The target is the transcription elongation factor GreA/GreB C-terminal domain-containing protein from Candidatus Hydrogenedentes.

Target sequence: MSTRQIVVTERDCETLHKRIELLTGGVDEDSWSSVRRLNEELNHATILHGEPVPDDVVTMNSSLILQDTQTHRERLCTLVYPGFLSGAPDHISVLSPLGTALLGSRVGETLVYEKDGGERRAVVVDIVYQPEAEGHAFL

Starting minibinder sequence: SSLEEYREMARLILDAFKKLIENKGDEELENKIEEVEELVENAESEEDFEIIEELIIELYRAIKRALAQ

In silico complex, binder last:
């Protein structure tokens, strides 16, 4: 996976670190490939320190329309923190390959992520709900 | 429960939709949002929410068309 420049709020970055620590107990966090993948993205992210969040950036708890580039099927997805264990296909954990690719991406961006041992591609069609735009950043 | 998480997210999305069209005077879209809100409150399964999410996408598209006028 190529290193890309993503935009992440300071709040999301801090909350992600806390949630990962709770999930792993703080032990050997980087031994988990999902955590290592996310941390690599965060290490290269542009962090917004109180600046306005662009309304086309996917943040934690954003809901968005995602289109598979091969089938053109669209679905509503919500990017969620680690520990969501509902099994719901439309709640995408930030620790999943797709979730890590979604964080900090922009409307119109084609995402490349690993699924079932192969490469998949999807487009962020639009953000339907961004907590920061609605004043709900506390989700 | 996971069901309540789906319900709360759907409520937030539909509230945002109401704000998007609050000055358009589009009674049909207003009624559609309210119909989906009722479905959200009565939903009893994740399968119900799968249907609701498809309706949310349709509704969002109708709203975007109305805003583009």
């Amino acid at each position: 996976m190529s290193t890309r420049q993503i935009v992440v709020t300071e709040r999301d970055c801090e909350t992600l670190h806390k949630r990962i620590e709770l999930l792993t107990g703080g032990v050997d966090e980087d031994s988990w490939s999902s955590v290592r993948r996310l941390n690599e993205e965060l290490n290269h992210a542009t962090i917004l320190h109180g600046e306005p969040v662009p309304d086309d950036v996917v943040t934690m708890n954003s809901s968005l329309i995602l289109q598979d580039t091969q089938t053109h099927r669209e679905r509503l997805c919500t990017l969620v923190y680690p520990g969501f264990l509902s099994g719901a296909p439309d709640h995408i954990s930030v620790l999943s390959p797709l979730g890590t690719a979604l964080l900090g991406s922009r409307v119109g961006e084609t995402l490349v992520y690993e699924k079932d041992g192969g490469e998949r591609r999807a487009v962020v069609v639009d953000i339907v709900y961004q907590p920061e735009a609605e004043g709900h950043a506390f989700l | 429960s996971s069901l309540e998480e789906y319900r709360e997210m759907a409520r937030l999305i539909l509230d945002a939709f109401k704000k998007l069209i609050e000055n358009k005077g589009d009674e049909e879209l207003e009624n559609k949002i309210e119909e989906v809100e009722e479905l959200v409150e009565n939903a009893e399964s994740e399968e119900d929410f799968e249907i609701i999410e498809e309706l949310i996408i349709e509704l969002y598209r109708a709203i975007k068309r109305a805003l583009a006028q």

All structures and outcomes here are computed predictions, and none has been tested in the laboratory.

## Mutant 1: Y6P, A16H, F17E

The starting design is the first reference. On its first helix, Tyr6, Ala16 and Phe17 rest against the target's Ala88, Glu134 and Val128, respectively. What is the binding outcome of Y6P, A16H and F17E?

Prediction: A reduction, so the reference stays. The mutant has no reliable placement on the target. Proline may disturb the helix, and glutamate is a poor partner for a nonpolar valine, but the effects of the swaps cannot be separated.

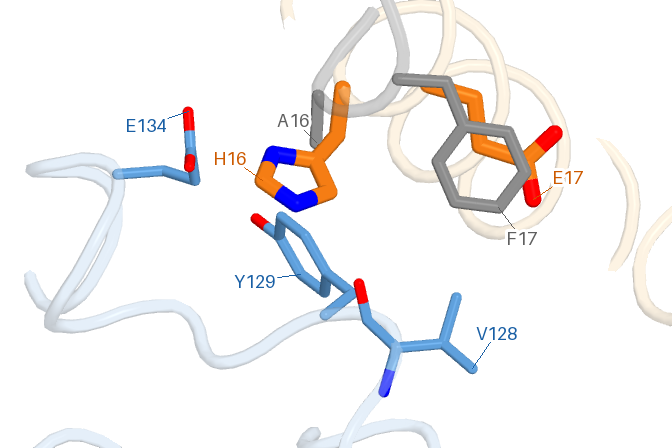
A16H and F17E near the target's Val128, Tyr129 and Glu134, with old side chains in gray, new ones in orange and target residues in blue. The close-ups each come from a single predicted structure, whose polar contacts are dashed; the text goes by what most predictions agree on, which may be fewer bonds.

## Mutant 2: L12M, A16P, E53D

The binder's Leu12 touches target Tyr129 and Leu139, and its Ala16 touches target Glu134. On helix 3, Glu53 lies against target Leu76, near the similarly charged Asp90. Do L12M, A16P and E53D make the binder stickier?

Prediction: No, about equally sticky, and the swaps are not kept. Each new residue retains the old partners, which may explain the tolerance. Binder Tyr60 gains a hydrogen bond to the backbone of target Ile127, while other contacts lapse, including binder Lys19's salt bridge to target Glu134.

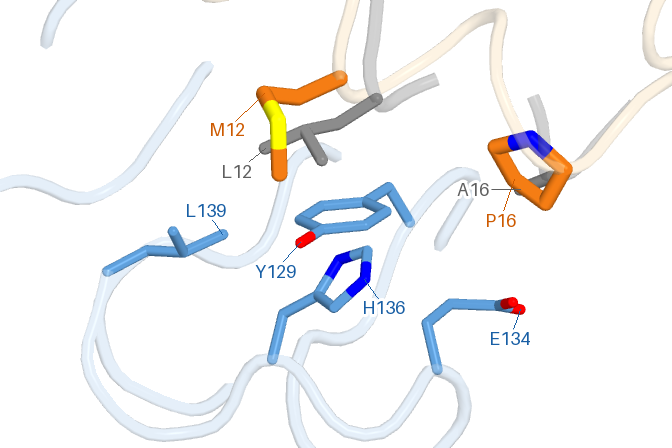
L12M and A16P beside the target's Tyr129, Glu134, His136 and Leu139.

## Mutant 3: A16I, I57S, K64M

Binder Ala16 meets target Glu134. On helix 3, Ile57 nestles against target Ile65, Arg75 and Leu76, and Lys64 forms a salt bridge with target Asp126. Do A16I, I57S and K64M make a better or a worse binder?

Prediction: A worse binder, with no dependable bound arrangement. Serine offers little nonpolar surface, methionine cannot form a salt bridge, and isoleucine needs more room than alanine. Any of these could contribute.

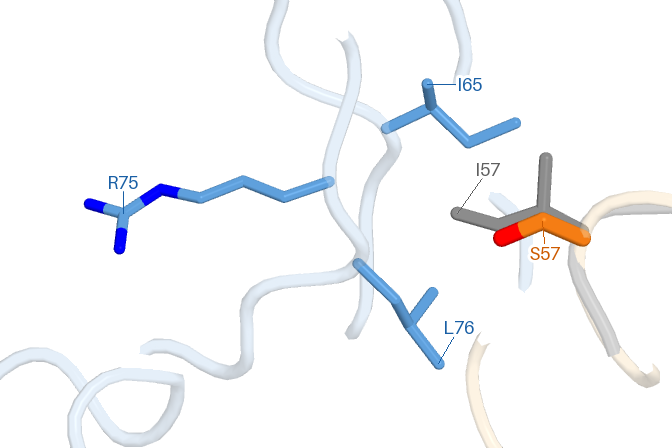
I57S, overlaid on the reference's pose, with the target's Ile65, Arg75 and Leu76.

## Mutant 4: R61P

Arg61, on the binder's third helix, forms a salt bridge with target Glu74. Is R61P likely to make the binder stickier?

Prediction: No, likely less sticky. Where the mutant sits on the target becomes uncertain. Proline removes the positive charge and lacks the backbone NH that a helix uses for hydrogen bonding, so both the charge pair and the helix probably suffer.

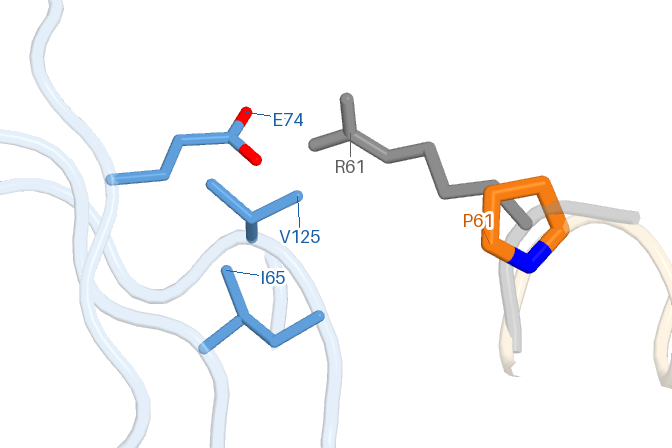
R61P with the target's Ile65, Glu74 and Val125.

## Mutant 5: L12N, A16L, Y60R

Binder Leu12 and Ala16 together cover target Tyr129, Leu139 and Glu134. Tyr60, on helix 3, lies across target Ile65, Asp126 and Val128 and hydrogen bonds to the aspartate. Do L12N, A16L and Y60R improve affinity?

Prediction: No, modelled affinity drops, and the starting design remains the reference. No convincing complex emerges. Trading a leucine and an aromatic ring for polar side chains plausibly weakens the packing, though crowding at position 16 is also possible.

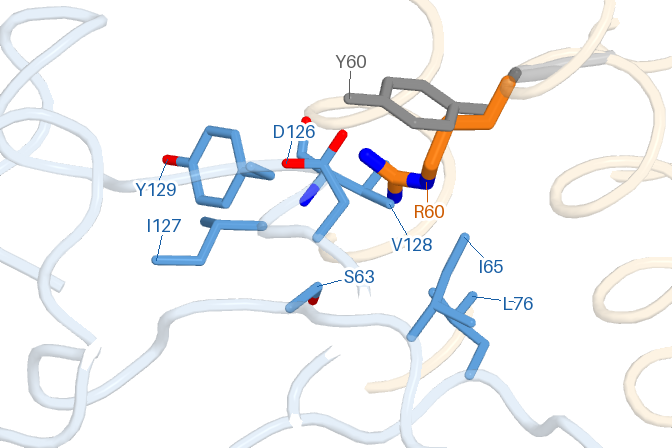
Y60R, overlaid on the reference's pose, among target residues including Ile65, Asp126 and Val128.

## Mutant 6: E5A, M9R

Early in the binder's first helix, Glu5 leans on target Phe84 and Met9 on target Tyr129. If E5A and M9R are introduced, does binding go down?

Prediction: No, it is expected to go up sharply, and this mutant becomes the reference. Ala5 contacts target Leu85. Arg9 touches target Thr78 and Tyr129 and hydrogen bonds to target Ser63 and the backbone of target Asn61. Arginine seems to suit this site because it pairs a long stem with hydrogen bond donors that methionine lacks, although neither swap is tested alone.

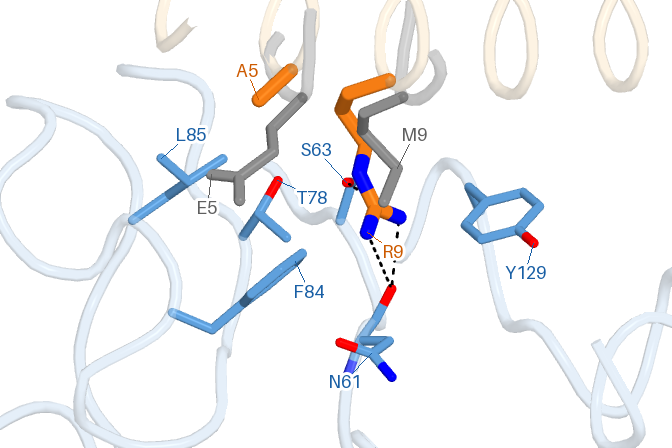
M9R and E5A with the target's Asn61, Ser63, Thr78, Phe84, Leu85 and Tyr129.

## Mutant 7: A5G, A16G

In the new reference, helix 1 sets Ala5 against target Leu85 and Ala16 against target Glu134. What happens to binding with A5G and A16G?

Prediction: A reduction. Gly5 only grazes target His91, and Gly16 has no lasting partner. Binder Phe17 also loses target Val128, and binder Lys19 loses its salt bridge. Glycine removes a methyl group and makes a helix more flexible, which may loosen this whole face.

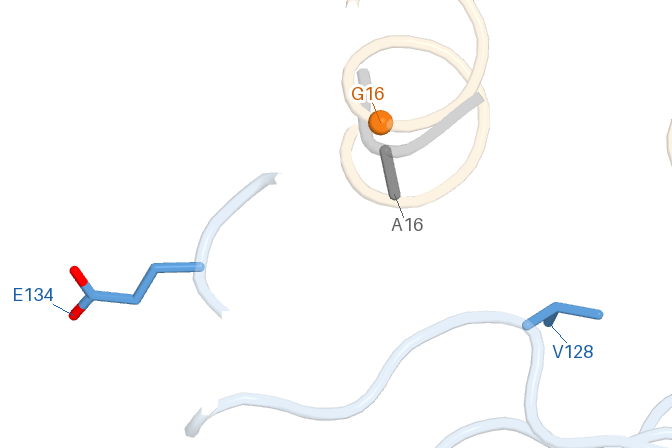
A16G beside the target's Val128 and Glu134.

## Mutant 8: R61I

The binder's Arg61 still pairs with the negative charge of target Glu74. Does R61I make the binder stickier?

Prediction: No, less sticky, so arginine stays. Ile61 hardly reaches the glutamate. Isoleucine fits a helix much more readily than proline does, which points to the missing salt bridge as a cost in itself.

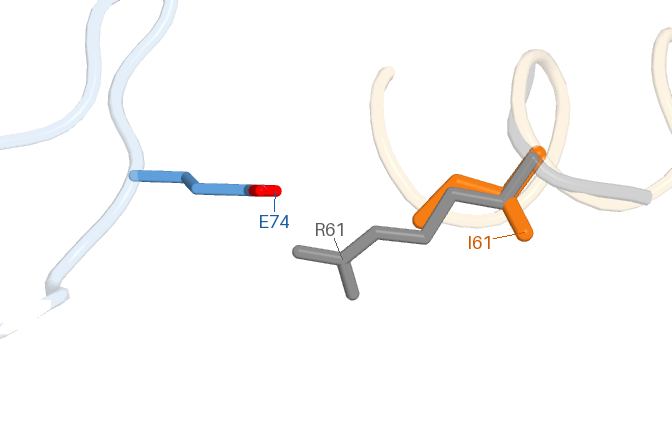
R61I opposite the target's Glu74.

## Mutant 9: Y60H

The ring of binder Tyr60 rests on target Ile65, Asp126 and Val128, with a hydrogen bond to Asp126. Does Y60H turn this into a better or a worse binder?

Prediction: A better binder, and Y60H joins E5A and M9R in the reference. His60 keeps the same partners and the hydrogen bond. Binder Ile57 gains target Glu74, while binder Tyr6 trades target His91 for Asp90. The smaller ring may let helix 3 settle more comfortably, but the contacts do not clearly explain the gain.

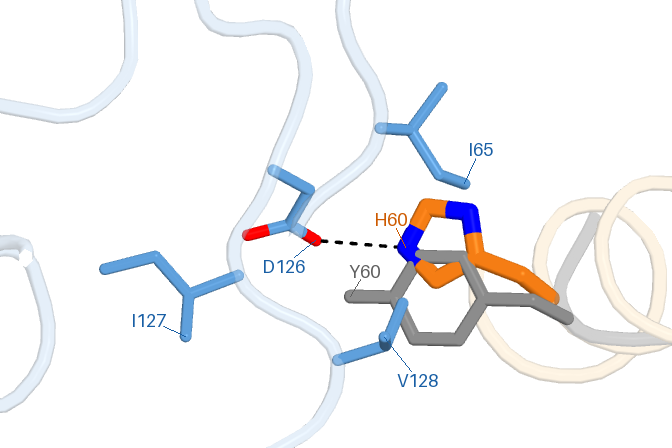
Y60H with the target's Ile65, Asp126, Ile127 and Val128.

## Mutant 10: R61N

Next to the new histidine, binder Arg61 maintains its salt bridge to target Glu74. Is R61N likely to make the binder stickier?

Prediction: No, likely less sticky. The new asparagine merely brushes the glutamate, and binder Tyr6 loses target Asp90. Polarity alone is apparently not enough here, since asparagine has neither the reach nor the charge of arginine.

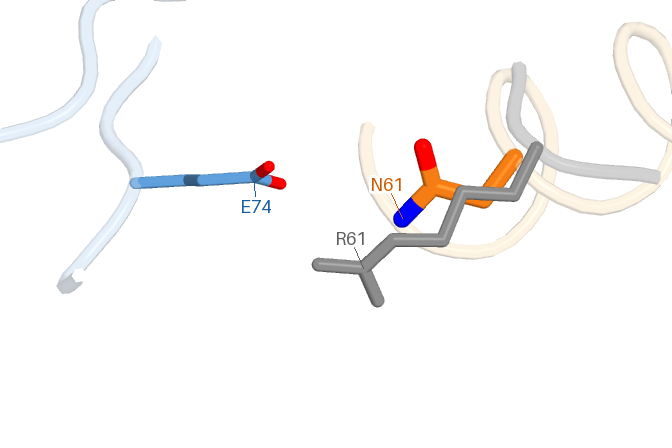
R61N facing the target's Glu74.

## Mutant 11: R61V

The reference is unchanged, with its Arg61 paired to target Glu74. Does R61V improve affinity for the target?

Prediction: No, computed affinity drops steeply. Val61 makes no stable contact, binder Ile57 slips off target Glu74, and binder Tyr6 leaves target Asp90. Valine is short, uncharged and branched close to the backbone, so it may add a less stable helix to the loss of the salt bridge.

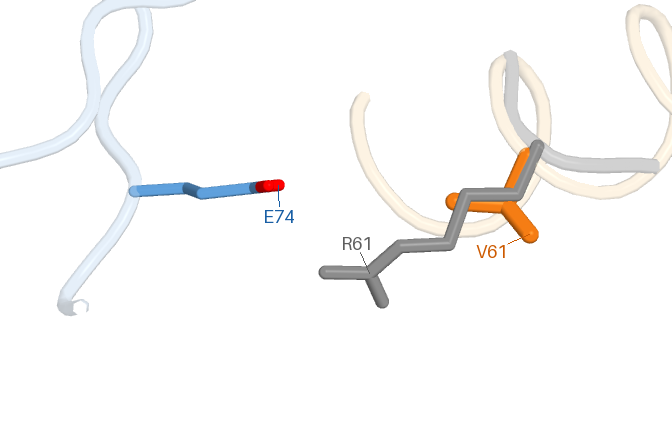
R61V and the target's Glu74.

## Mutant 12: A10D, K32M, E46V

The binder's Ala10 (helix 1) and Lys32 (helix 2) have no regular target partners, and its Glu46 (helix 3) just skims target Pro89. With A10D, K32M and E46V, does binding go down?

Prediction: Yes, it is expected to drop a great deal. Met32 and Val46 do not engage the target, while Asp10 lightly touches target Leu76. Neighboring Arg9 on the binder loses target Tyr129 and its bond to the backbone of target Asn61. An acid beside a nonpolar patch and this arginine is a plausible cause, though the other swaps may share the blame.

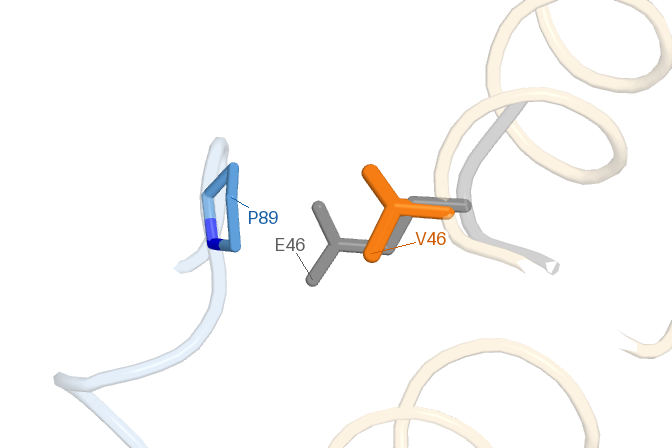
E46V near the target's Pro89.

## Mutant 13: L12S

Leu12, midway along the binder's first helix, sits against target Tyr129. What is the binding outcome of L12S?

Prediction: A large reduction. Ser12 still touches the tyrosine, and binder Tyr6 even gains target His91, so the list of partners does not explain the loss. A small polar serine probably covers the aromatic ring much less well than leucine. That fits the tolerance of nonpolar methionine in mutant 2.

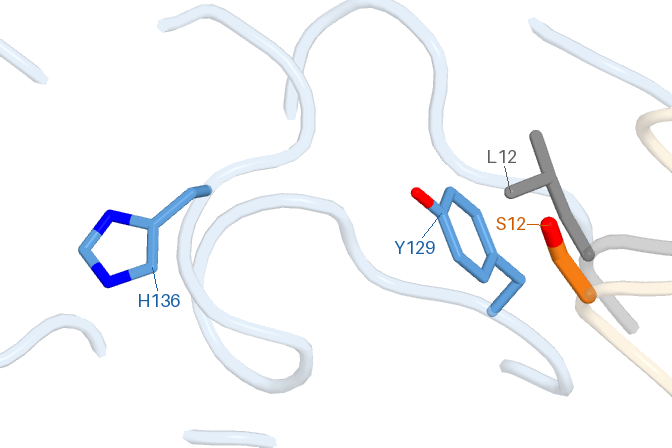
L12S beside the target's Tyr129 and His136.

## Mutant 14: K19H

Farther along helix 1, binder Lys19 forms a salt bridge with target Glu134. Does K19H make the binder stickier?

Prediction: No, about equally sticky, and the reference keeps lysine. His19 hydrogen bonds to the same glutamate. Either that bond is an adequate substitute or this salt bridge contributes little to begin with.

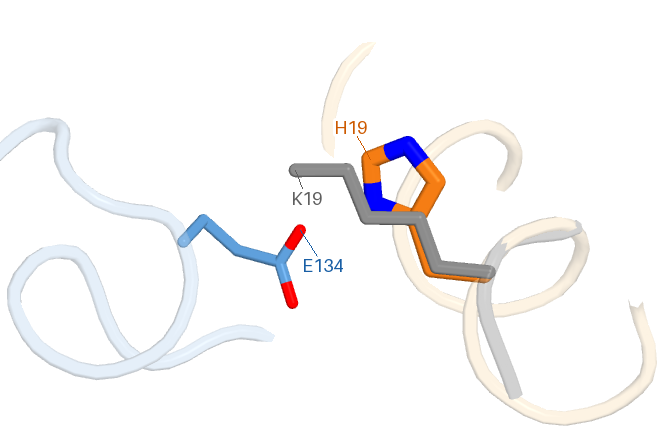
K19H with the target's Glu134.

## Mutant 15: R9E, L12V, R61Y

Binder Arg9 hydrogen bonds to the target's Ser63 and Asn61 backbone and lies against its Thr78 and Tyr129. Binder Leu12 shares that tyrosine, and binder Arg61 pairs with target Glu74. Do R9E, L12V and R61Y give a better or a worse binder?

Prediction: A far worse binder, whose position on the target cannot be trusted. Glutamate cannot donate arginine's hydrogen bonds, valine has less reach than leucine, and tyrosine carries no positive charge. Helices 1 and 3 probably lose their hold together.

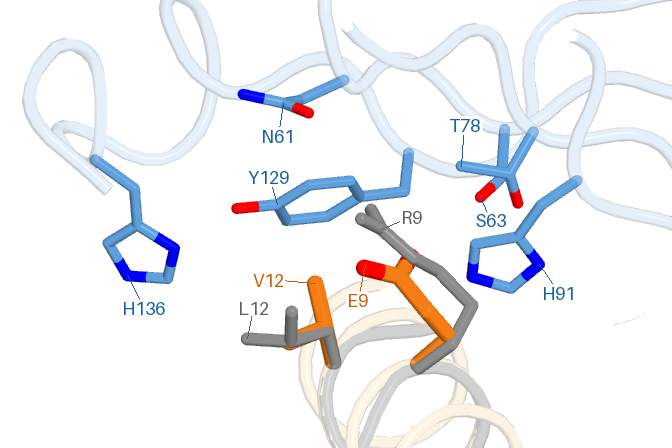
R9E and L12V, overlaid on the reference's pose, with target residues including Asn61, Ser63, Thr78 and Tyr129.

## Mutant 16: E8Y, E50Q, E53G

Neither Glu8 on the binder's first helix nor Glu50 on its third has a consistent target contact. Its Glu53 rests on target Leu76, close to the negative charge of target Asp90. Are E8Y, E50Q and E53G likely to make the binder stickier?

Prediction: Yes, likely stickier, and all three swaps enter the reference. Tyr8 grazes target Leu139, Gly53 grazes target Leu76, and Gln50 remains unengaged. Binder Ile13 and Ala16 gain target Tyr129 as binder Arg9 lets go of it. With so little direct contact, reduced repulsion from the acidic target is a reasonable guess, but no single swap can be credited.

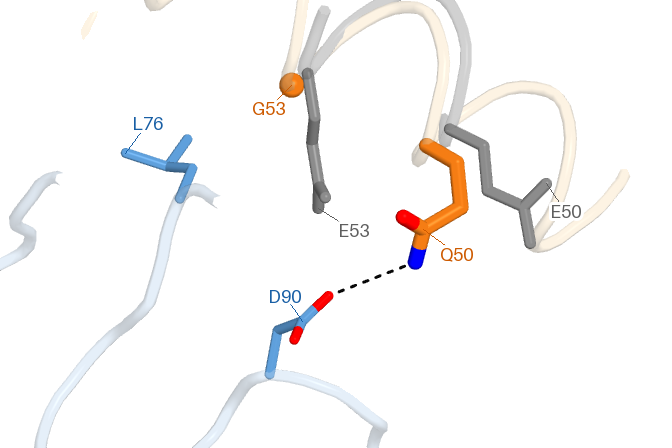
E53G and E50Q near the target's Leu76 and Asp90.

## Mutant 17: I57A, R61T

Binder Ile57 fits against target Ile65, Glu74, Arg75 and Leu76, and one helical turn away Arg61 bridges to that same Glu74. Do I57A and R61T improve affinity?

Prediction: No, predicted affinity falls greatly, and the binder shifts on the target. Ala57 keeps its other partners but loses target Leu76, while Thr61 offers the glutamate a hydrogen bond in place of a salt bridge. Thinner packing and the lost charge may both weaken the anchoring of helix 3.

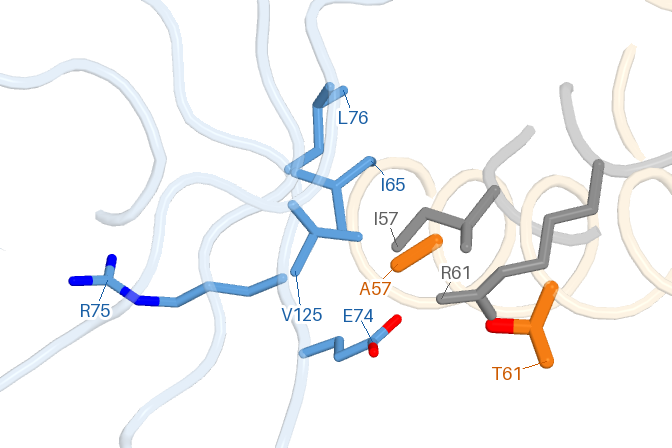
I57A and R61T with the target's Ile65, Glu74, Arg75, Leu76 and Val125.

## Mutant 18: A16G, R61V

Binder Ala16 now touches target Tyr129 and Glu134, while binder Arg61 holds its salt bridge to target Glu74. If A16G and R61V are introduced, does binding go down?

Prediction: Yes, modelled binding drops, and the reference stands. Gly16 has only a faint contact with target His136, Val61 has no steady partner, and binder Ile13 comes away from target Ser63 and Tyr129. The broken salt bridge could account for this, as in mutant 11, leaving the share due to glycine unclear.

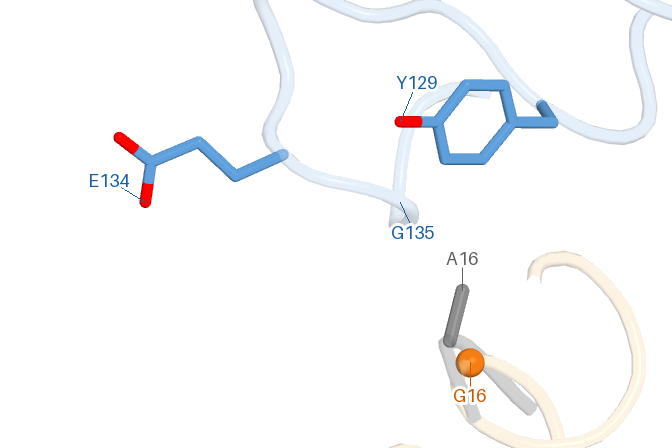
A16G beside the target's Tyr129, Glu134 and Gly135.

## Which design comes out best?

Mutant 16 is the overall best and is predicted to bind far better than the starting design. It carries E5A, E8Y, M9R, E50Q, E53G and Y60H, and its interface is modelled with confidence.

Final sequence: SSLEAYRYRARLILDAFKKLIENKGDEELENKIEEVEELVENAESEEDFQIIGELIIELHRAIKRALAQ

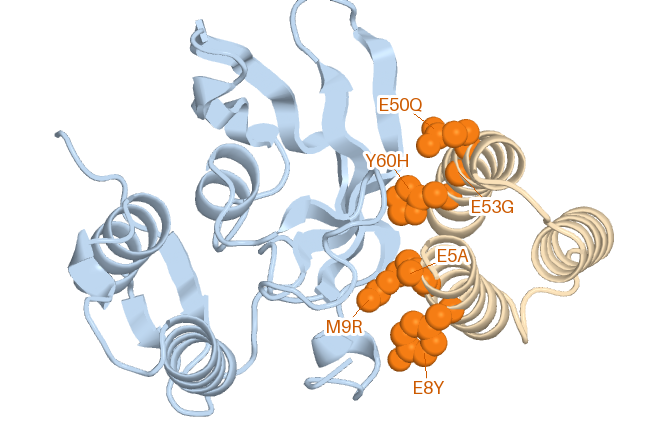
The whole final complex, with the target in pale blue, the binder in pale orange and the side chains that differ from the start as orange spheres.

## What does this target want from a binder?

On helix 1, the predictions favor arginine at position 9, reaching the target's Thr78 and Asn61 backbone, together with alanine at 5. Position 12 needs a sizeable nonpolar side chain against target Tyr129. Binder Ile13 and Phe17 extend that packing over target Val128, and alanine serves at 16, though none of these is varied alone. Position 19 accepts lysine or histidine.

On helix 3, the clearest predicted preference is arginine at 61, paired with target Glu74, since every mutant that replaces it fares worse. Histidine is preferred to tyrosine at 60, where it bonds to target Asp126. Combined swaps also support a bulky nonpolar residue at 57, against target Ile65 and Leu76, and more tentatively lysine at 64, opposite target Asp126.

The predictions argue against uncharged residues at binder position 61 and a small polar one at 12. Less directly, they discourage shrinking 57, placing glycine at 5 or 16, and putting acids at 9, 10 or 17, or at 53 near the target's Asp90.